# Fitting a minibinder to the helical face of an amidotransferase

The surface covered by this binder was mostly helical, with lysines, arginines and glutamates scattered around patches of nonpolar side chains. It belonged to a protein annotated as an aspartyl-tRNA amidotransferase, from an unclassified member of Candidatus Omnitrophota. The structures and outcomes described here were all computed, and none was measured.

Target sequence: MSLLEQIEKDVIVAMKTKDHIKVSTLRMLKSALGNYLIQVKKDKAEDSEVLGIITKQAKQRRESVDSFEKAERKDLADKEKAELAILEAYLPKQLTEDELKTAVQNAIAISGAQGPADMGKLMKILMPAIQGKADGKRVQEAVKALLK

Starting binder, 94 residues: EDFLAFIRAFRNPREFVEYLRELFERGDIAELDRLEDATDRLYQELMARVFDAEDPEEKRRLSRELAEFEKFYYEERRVLAEMFREEERRRRRR

Predicted structure:
Amino acid sequence: MSLLEQIEKDVIVAMKTKDHIKVSTLRMLKSALGNYLIQVKKDKAEDSEVLGIITKQAKQRRESVDSFEKAERKDLADKEKAELAILEAYLPKQLTEDELKTAVQNAIAISGAQGPADMGKLMKILMPAIQGKADGKRVQEAVKALLK
Amino acid sequence: EDFLAFIRAFRNPREFVEYLRELFERGDIAELDRLEDATDRLYQELMARVFDAEDPEEKRRLSRELAEFEKFYYEERRVLAEMFREEERRRRRR
Repeated sequence: MSLLEQIEKDVIVAMKTKDHIKVSTLRMLKSALGNYLIQVKKDKAEDSEVLGIITKQAKQRRESVDSFEKAERKDLADKEKAELAILEAYLPKQLTEDELKTAVQNAIAISGAQGPADMGKLMKILMPAIQGKADGKRVQEAVKALLK
Repeated sequence: EDFLAFIRAFRNPREFVEYLRELFERGDIAELDRLEDATDRLYQELMARVFDAEDPEEKRRLSRELAEFEKFYYEERRVLAEMFREEERRRRRR
């Protein structure tokens, strides 16, 4: 079953259970996908294209959460967080903080990196090992914390 | 209530978004919040009516109403996020 077929099935289930946030989130996703397909002149999306749209929308939700929290609007931030969680359920499993820490420590050991000057050497080992299972900001923060 | 009539007074989502920006710029956050609550409730109501409709012709009519309202709903969501992001950036530049 394709990712798009799974999303379409999930919309139907969400409507039956009156999960309004999930219905809204998935309908927005399908709308964005439809616009993308028109723009690139395709009839069908591959799973990788669907994942790309989901990733973009998840990033937008993270930015909105940050903005609403800084404005002390937790009510709006919580709505965005709920939508973010729905989108993230379709993405490949992201590394936990402990898993990311472990991956960075292993890459340091393999690369022999000893400080910030060795960043390129470290990243050559680390980036293939994580293969997009961690956001770039998370990776940079973990590397900074562990590579002294 | 007459919130659907209020939304229909705007010709298109652009006019609605311009009104939301005016409210935000003059600091009328209470009205902005009232509108956000009203659009959210109307969206939930329209979705429920589409799901509950058994007559195919009525279901299609309600689905078109939902789709038309979604244009306003999605633009509201986008503009709210943009306006608060822009205000956060102005505050950081001080």

The binder met the target with its third and fourth helices. Helix 3 ran past the target's M15, K16, H20, V23 and S24, and formed salt bridges with R73 and K79. Helix 4 stretched from the target's R27 and M28 toward F68 and A71. In each round, a script made one or more substitutions in the reference, meaning the best design up to that point.

## Around the target's F68 and H20

Round 1 changed F to E at binder position 84, where the phenylalanine had nestled among the target's F68, A71, R73 and L76. The substitution was predicted to be very harmful. The variant could not be placed reliably on the target, so its contacts were unknown. Most likely, a carboxylate was a poor replacement for a ring in this largely nonpolar patch, even with an arginine nearby.

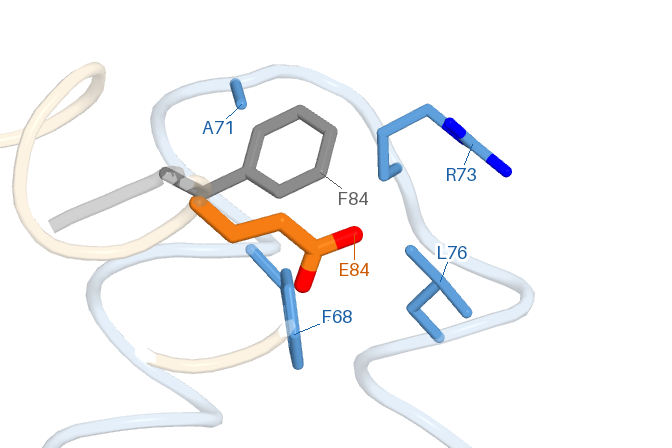
F to E at position 84, overlaid on the earlier pose near F68, A71, R73 and L76, with the old side chain gray, the new one orange and target residues blue. These views use one predicted model apiece and draw its polar contacts as dashes; the description keeps to bonds found in a majority of the models.

Round 2 combined Q to N at position 44, L to A at position 66 and R to H at position 91. The binder's Q44 had rested against the target's H20 and its L66 against R27, while R91 had no regular partner. Predicted binding was essentially unchanged, and the reference stayed. N44 still reached H20, but A66 and H91 made no lasting contact. The leucine's contact seemed dispensable, although the substitutions could have offset one another.

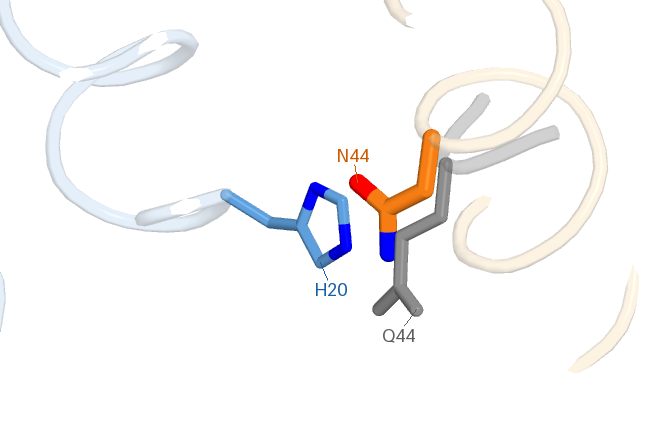
Q to N at position 44, beside the target's H20.

In round 3, the substitution was A to D at position 81, an alanine that had only grazed the target's S64 and F68. This was predicted to destabilize the complex severely, and no dependable binding arrangement emerged. Aspartate holds its charge close to the backbone, and it may have been unable to stay hydrated so near the F68 ring.

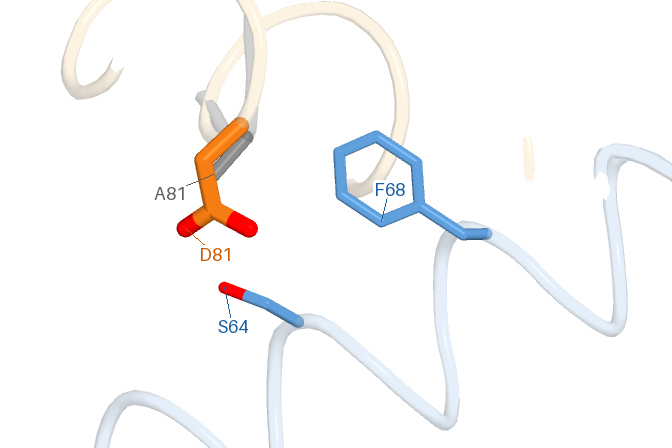
A to D at position 81, overlaid on the earlier pose near the target's S64 and F68.

Round 4 tried M to Q at position 47. The methionine had lain against the target's H20 and V23. Predicted binding improved, and the variant became the reference. Q47 kept the contact with V23 and added a hydrogen bond to H20. Glutamine has roughly the reach of methionine but ends in an amide, which probably suited a spot offering both nonpolar surface and a polar partner.

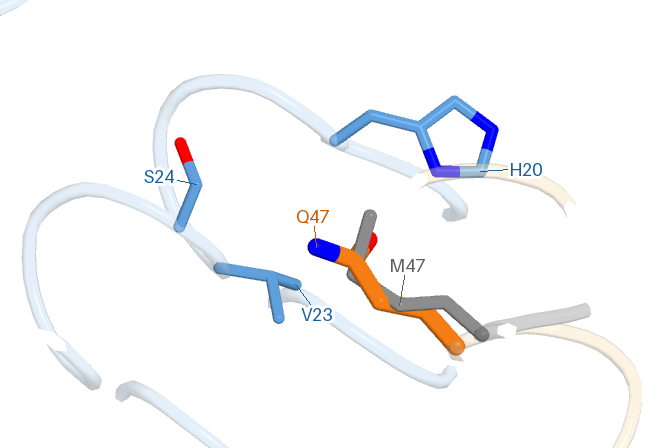
M to Q at position 47, with the target's H20, V23 and S24.

Round 5 put A to E at position 81, where the alanine sat at the fringe of the target's S64, S67 and F68. The change was predicted to be harmful and was dropped. E81 pressed against S64 and F68 and hydrogen-bonded to S67, yet the added contacts brought no net benefit. Confining a charge there may have cost more than they repaid, with glutamate's longer reach making it less damaging than aspartate.

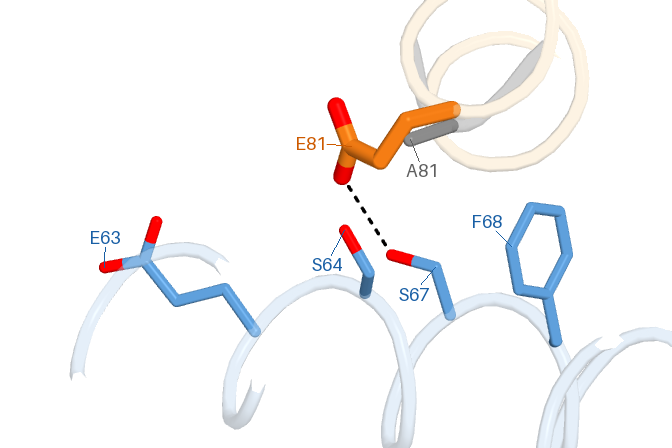
A to E at position 81, with the target's E63, S64, S67 and F68.

## Beside the target's R27 and M15

Round 6 swapped L to Y at position 66, replacing a leucine that leaned on the target's R27. The swap was predicted to be harmless but no improvement, so leucine remained. Y66 lay against R27 and also hydrogen-bonded to it. Since alanine had been tolerated in round 2, this position appeared to have little influence.

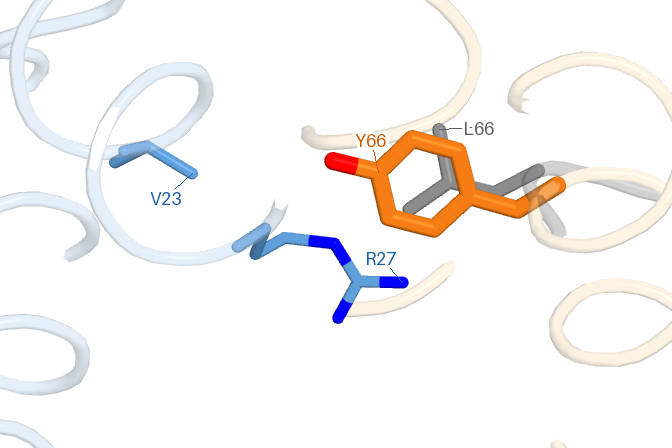
L to Y at position 66, near the target's V23 and R27.

Round 7 brought together F to Y at position 51, E to P at position 70 and A to V at position 81. The binder's F51 had covered the target's M15 and K16, E70 had formed a salt bridge with R27, and A81 had skimmed S64, S67 and F68. Predicted binding fell sharply, leaving no trustworthy model of the complex. Proline was a natural suspect, since it removes the charge and disrupts a helix, but the extra hydroxyl at 51 or the branched valine at 81 could also have contributed.

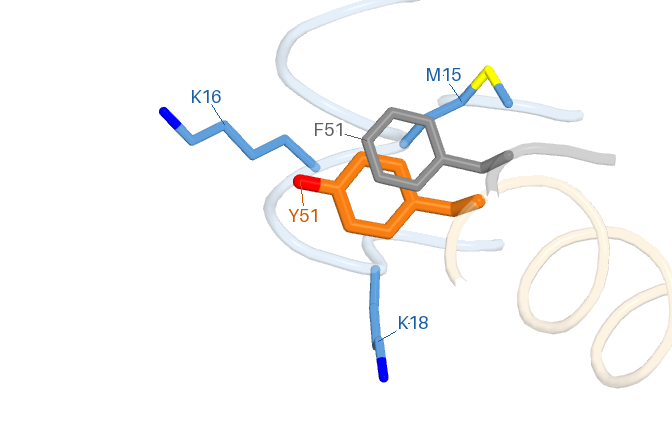
F to Y at position 51, near the target's M15, K16 and K18.

The substitution in round 8 was S to L at position 63, a serine with no consistent target contact. It was predicted to stabilize the complex and was carried forward. L63 only brushed the target's R27, while the binder's Q47 gained close contact with H20. Leucine favors helices more than serine does and may have steadied helix 4, but so light a touch did not fully explain the gain.

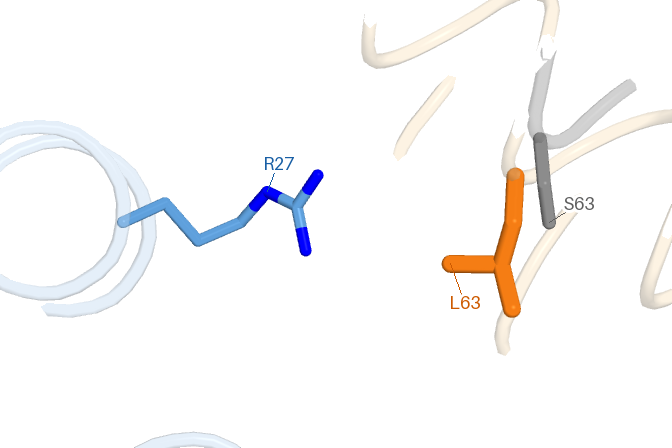
S to L at position 63, beside the target's R27.

## Along the central and outer stretches of helix 4

Round 9 changed R to Q at position 77. This arginine had formed salt bridges with the target's E80 and E83 and lain along K79, close to the positive charges of both K79 and R61. Predicted binding was reduced, so arginine stayed. Q77 made only glancing contact with K79 and E80. Attraction to the glutamates had apparently outweighed repulsion from the basic neighbors.

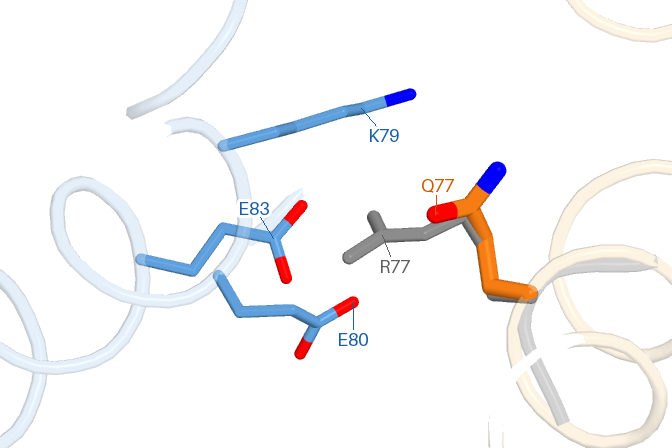
R to Q at position 77, with the target's K79, E80 and E83.

Round 10 tested F to Y at position 84, the ring surrounded by the target's F68, A71, R73 and L76. Predicted binding was about the same, and the reference was retained. Y84 preserved those contacts and added a hydrogen bond to R73. Set beside the glutamate of round 1, this suggested that the ring mattered and the hydroxyl was optional.

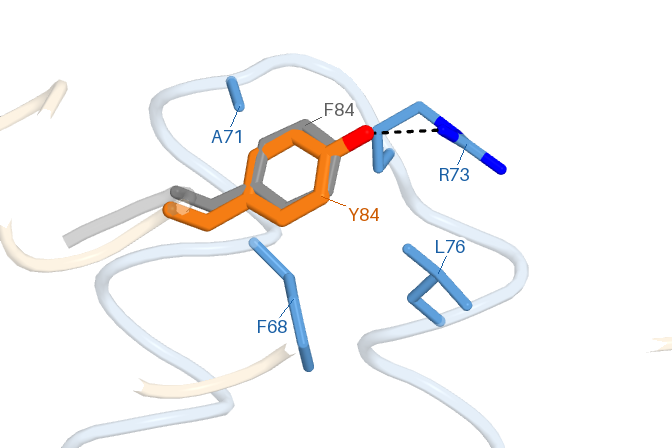
F to Y at position 84, among the target's F68, A71, R73 and L76.

For round 11, the change was Y to L at position 74. The tyrosine had rested on the target's M28 and hydrogen-bonded to the backbone of R27 and M28. The result was a large predicted destabilization. L74 still touched M28, but its side chain could not supply the hydrogen bonds. Close packing was also lost between the binder's Q47, E70 and R77 and the target's H20, R27 and K79, respectively. The tyrosine probably helped seat the wider interface.

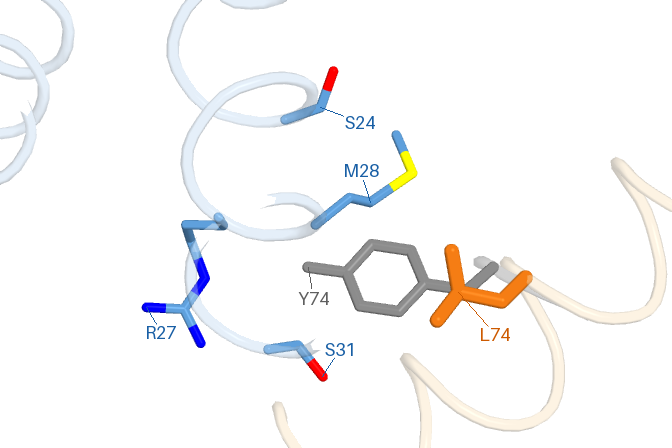
Y to L at position 74, with the target's S24, R27, M28 and S31.

## The target's M15, K16 and R27

Round 12 substituted F to K at position 51, where the ring had lain across the target's M15 and K16. Predicted binding dropped steeply. K51 touched the same residues, so the contacts alone did not account for the loss. A flexible, positive side chain was plausibly a poor cover for methionine and an unwelcome neighbor for the target's lysines.

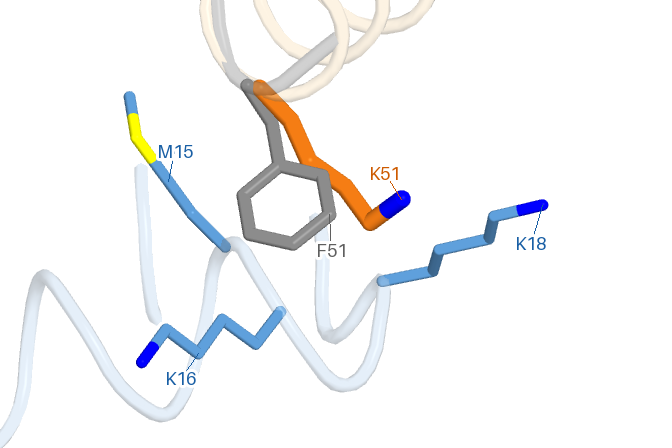
F to K at position 51, with the target's M15, K16 and K18.

In round 13 came E to R at position 70, whose glutamate had lain against the target's R27 in a salt bridge. The substitution was predicted to be highly harmful, and the binder's placement became uncertain. Reversing the charge presumably turned an attraction into a repulsion between arginines.

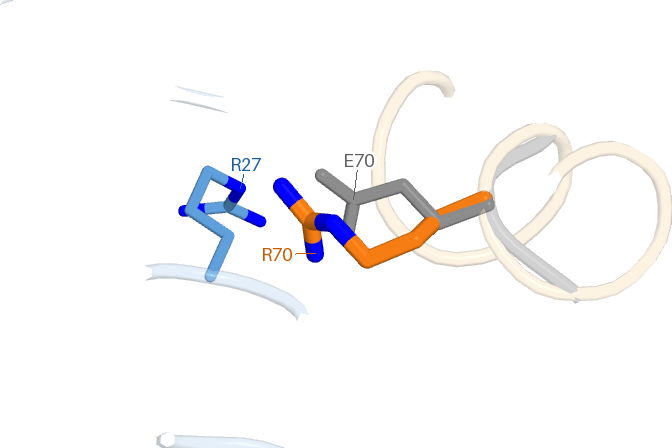
E to R at position 70, overlaid on the earlier pose beside the target's R27.

## The margins of the interface

Round 14 grouped D to A at position 37, A to N at position 48 and F to Y at position 84. Neither D37 nor A48 of the binder had a steady partner, while F84 sat among the target's F68, A71, R73 and L76. Together they were predicted to be helpful, and all three entered the reference. A37 stayed clear of the target, N48 reached its K18 and H20, and Y84 again added a hydrogen bond to R73. Tyrosine alone had been neutral, so the gain probably involved the other substitutions or the combination. The new reach of N48 was one possible cause, though it was never tested separately.

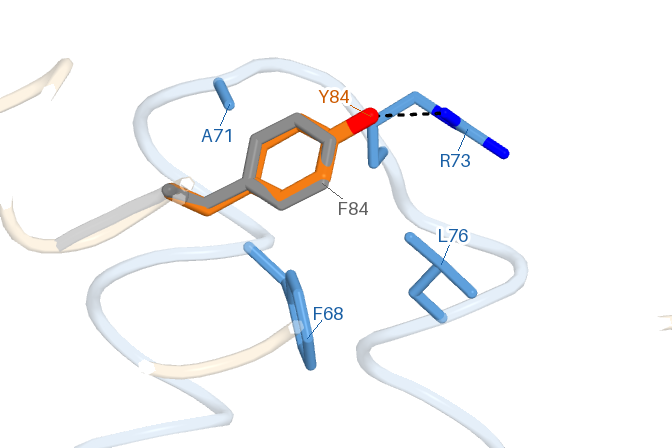
F to Y at position 84, shown with the target's F68, A71, R73 and L76.

Round 15 made D to N at position 28, E to D at position 70 and E to A at position 75. Of these binder residues, only E70 had engaged the target, through R27. Predicted binding was greatly reduced. None of the new residues held a contact, and the binder shifted: its Y43 moved from the target's S24 to M28, Q44 and Q47 lost their packing against H20, Q44 hydrogen-bonded to S24, and F51 met R27. Aspartate may have been too short to hold R27, though the other substitutions could not be cleared.

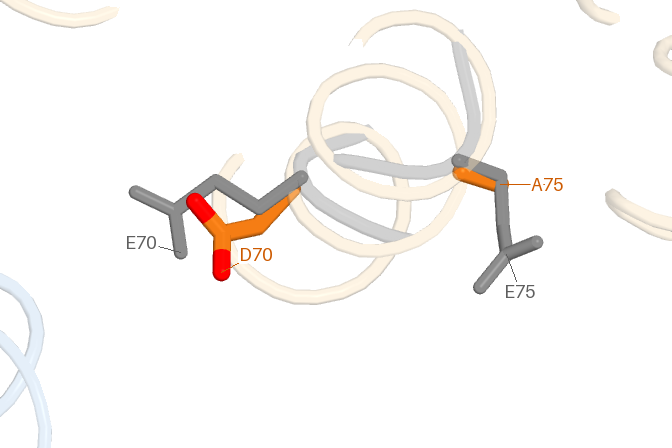
E to D at position 70 and E to A at position 75, with the old binder overlaid on the new pose and no target residue near enough to draw.

Round 16 exchanged E to W at position 87, a glutamate without a regular partner on the target. This was predicted to destabilize the complex strongly. W87 found no partner either, but the binder moved. Its Y43 again left the target's S24 for M28, Q44 and Q47 slipped off H20, and Q47 hydrogen-bonded to S24. The contacts did not reveal why a substitution here had such distant effects.

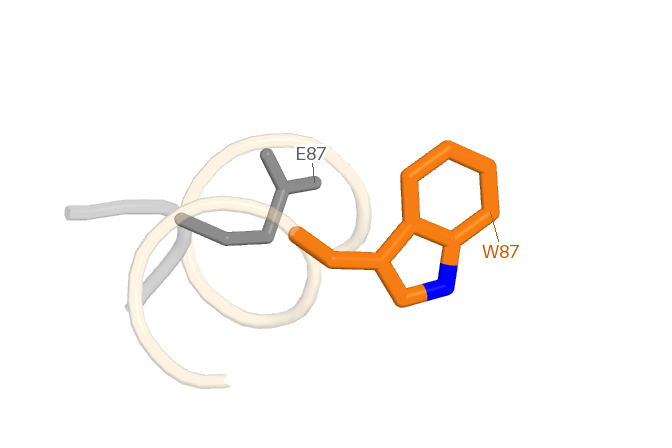
E to W at position 87, with the old binder overlaid on the new pose and no target residue near enough to draw.

Round 17 joined V to A at position 17, E to L at position 88 and R to A at position 92. The binder's V17 had made no steady target contact, E88 had formed a salt bridge with the target's K70, and R92 had placed a like charge near that lysine. The set was predicted to be neutral and was not kept. L88 settled against the target's S67, K70 and A71, while A17 and A92 held no contacts. New packing and relief of repulsion may have balanced the lost salt bridge.

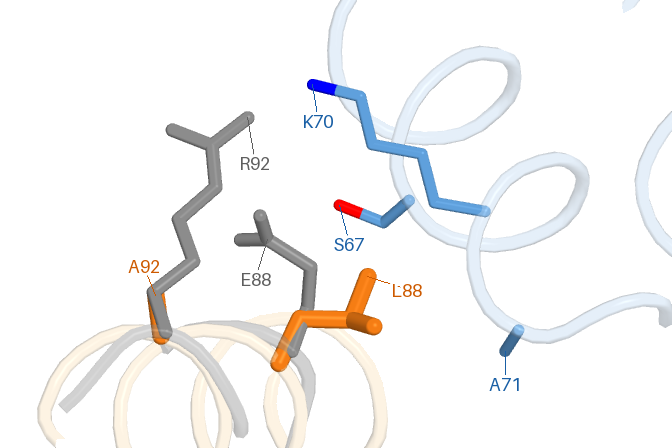
E to L at position 88 and R to A at position 92, near the target's S67, K70 and A71.

## What this target wants from a binder

The best design overall came from round 14. It carried D to A at position 37, M to Q at position 47, A to N at position 48, S to L at position 63 and F to Y at position 84. Its interface was modelled with confidence, and its predicted binding was far better than that of the starting design.

Final binder: EDFLAFIRAFRNPREFVEYLRELFERGDIAELDRLEAATDRLYQELQNRVFDAEDPEEKRRLLRELAEFEKFYYEERRVLAEMYREEERRRRRR

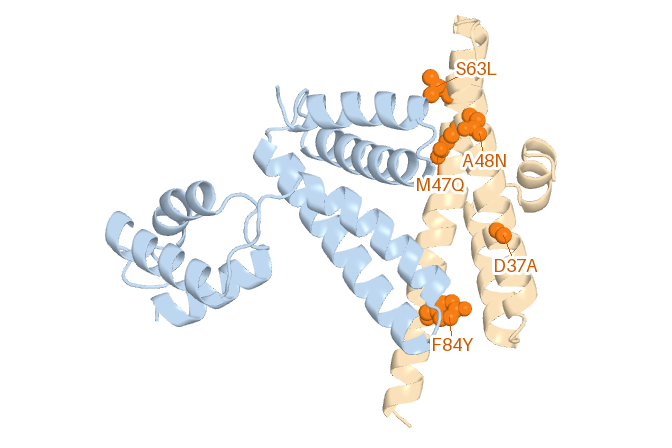
The whole final complex, with the target pale blue, the binder pale orange and side chains that differ from the start as orange spheres.

The predictions favored aromatic side chains over the target's nonpolar patches: phenylalanine at binder position 51 against M15 and K16, tyrosine at 74 to cover M28 and bond to the backbone, and either ring at 84 beside F68, A71 and L76. They also favored matched charges, with glutamate at binder position 70 facing the target's R27 and arginine at 77 reaching E80 and E83. The binder's D33, E36 and D40 formed salt bridges with the target's R73 and K79 in both the starting and final designs, but were never varied.

Near the target's H20, the models preferred glutamine to methionine at binder position 47, with asparagine at 48 a possible help. They also preferred leucine to serine at 63. Position 66 appeared permissive, as did 88 and 92 when changed together.

The predictions argued against lysine at binder position 51, glutamate at 84, arginine at 70, leucine at 74, glutamine at 77 and tryptophan at 87. At position 81, beside the target's F68, they favored keeping the small alanine and avoiding an acid, even one that could add a hydrogen bond.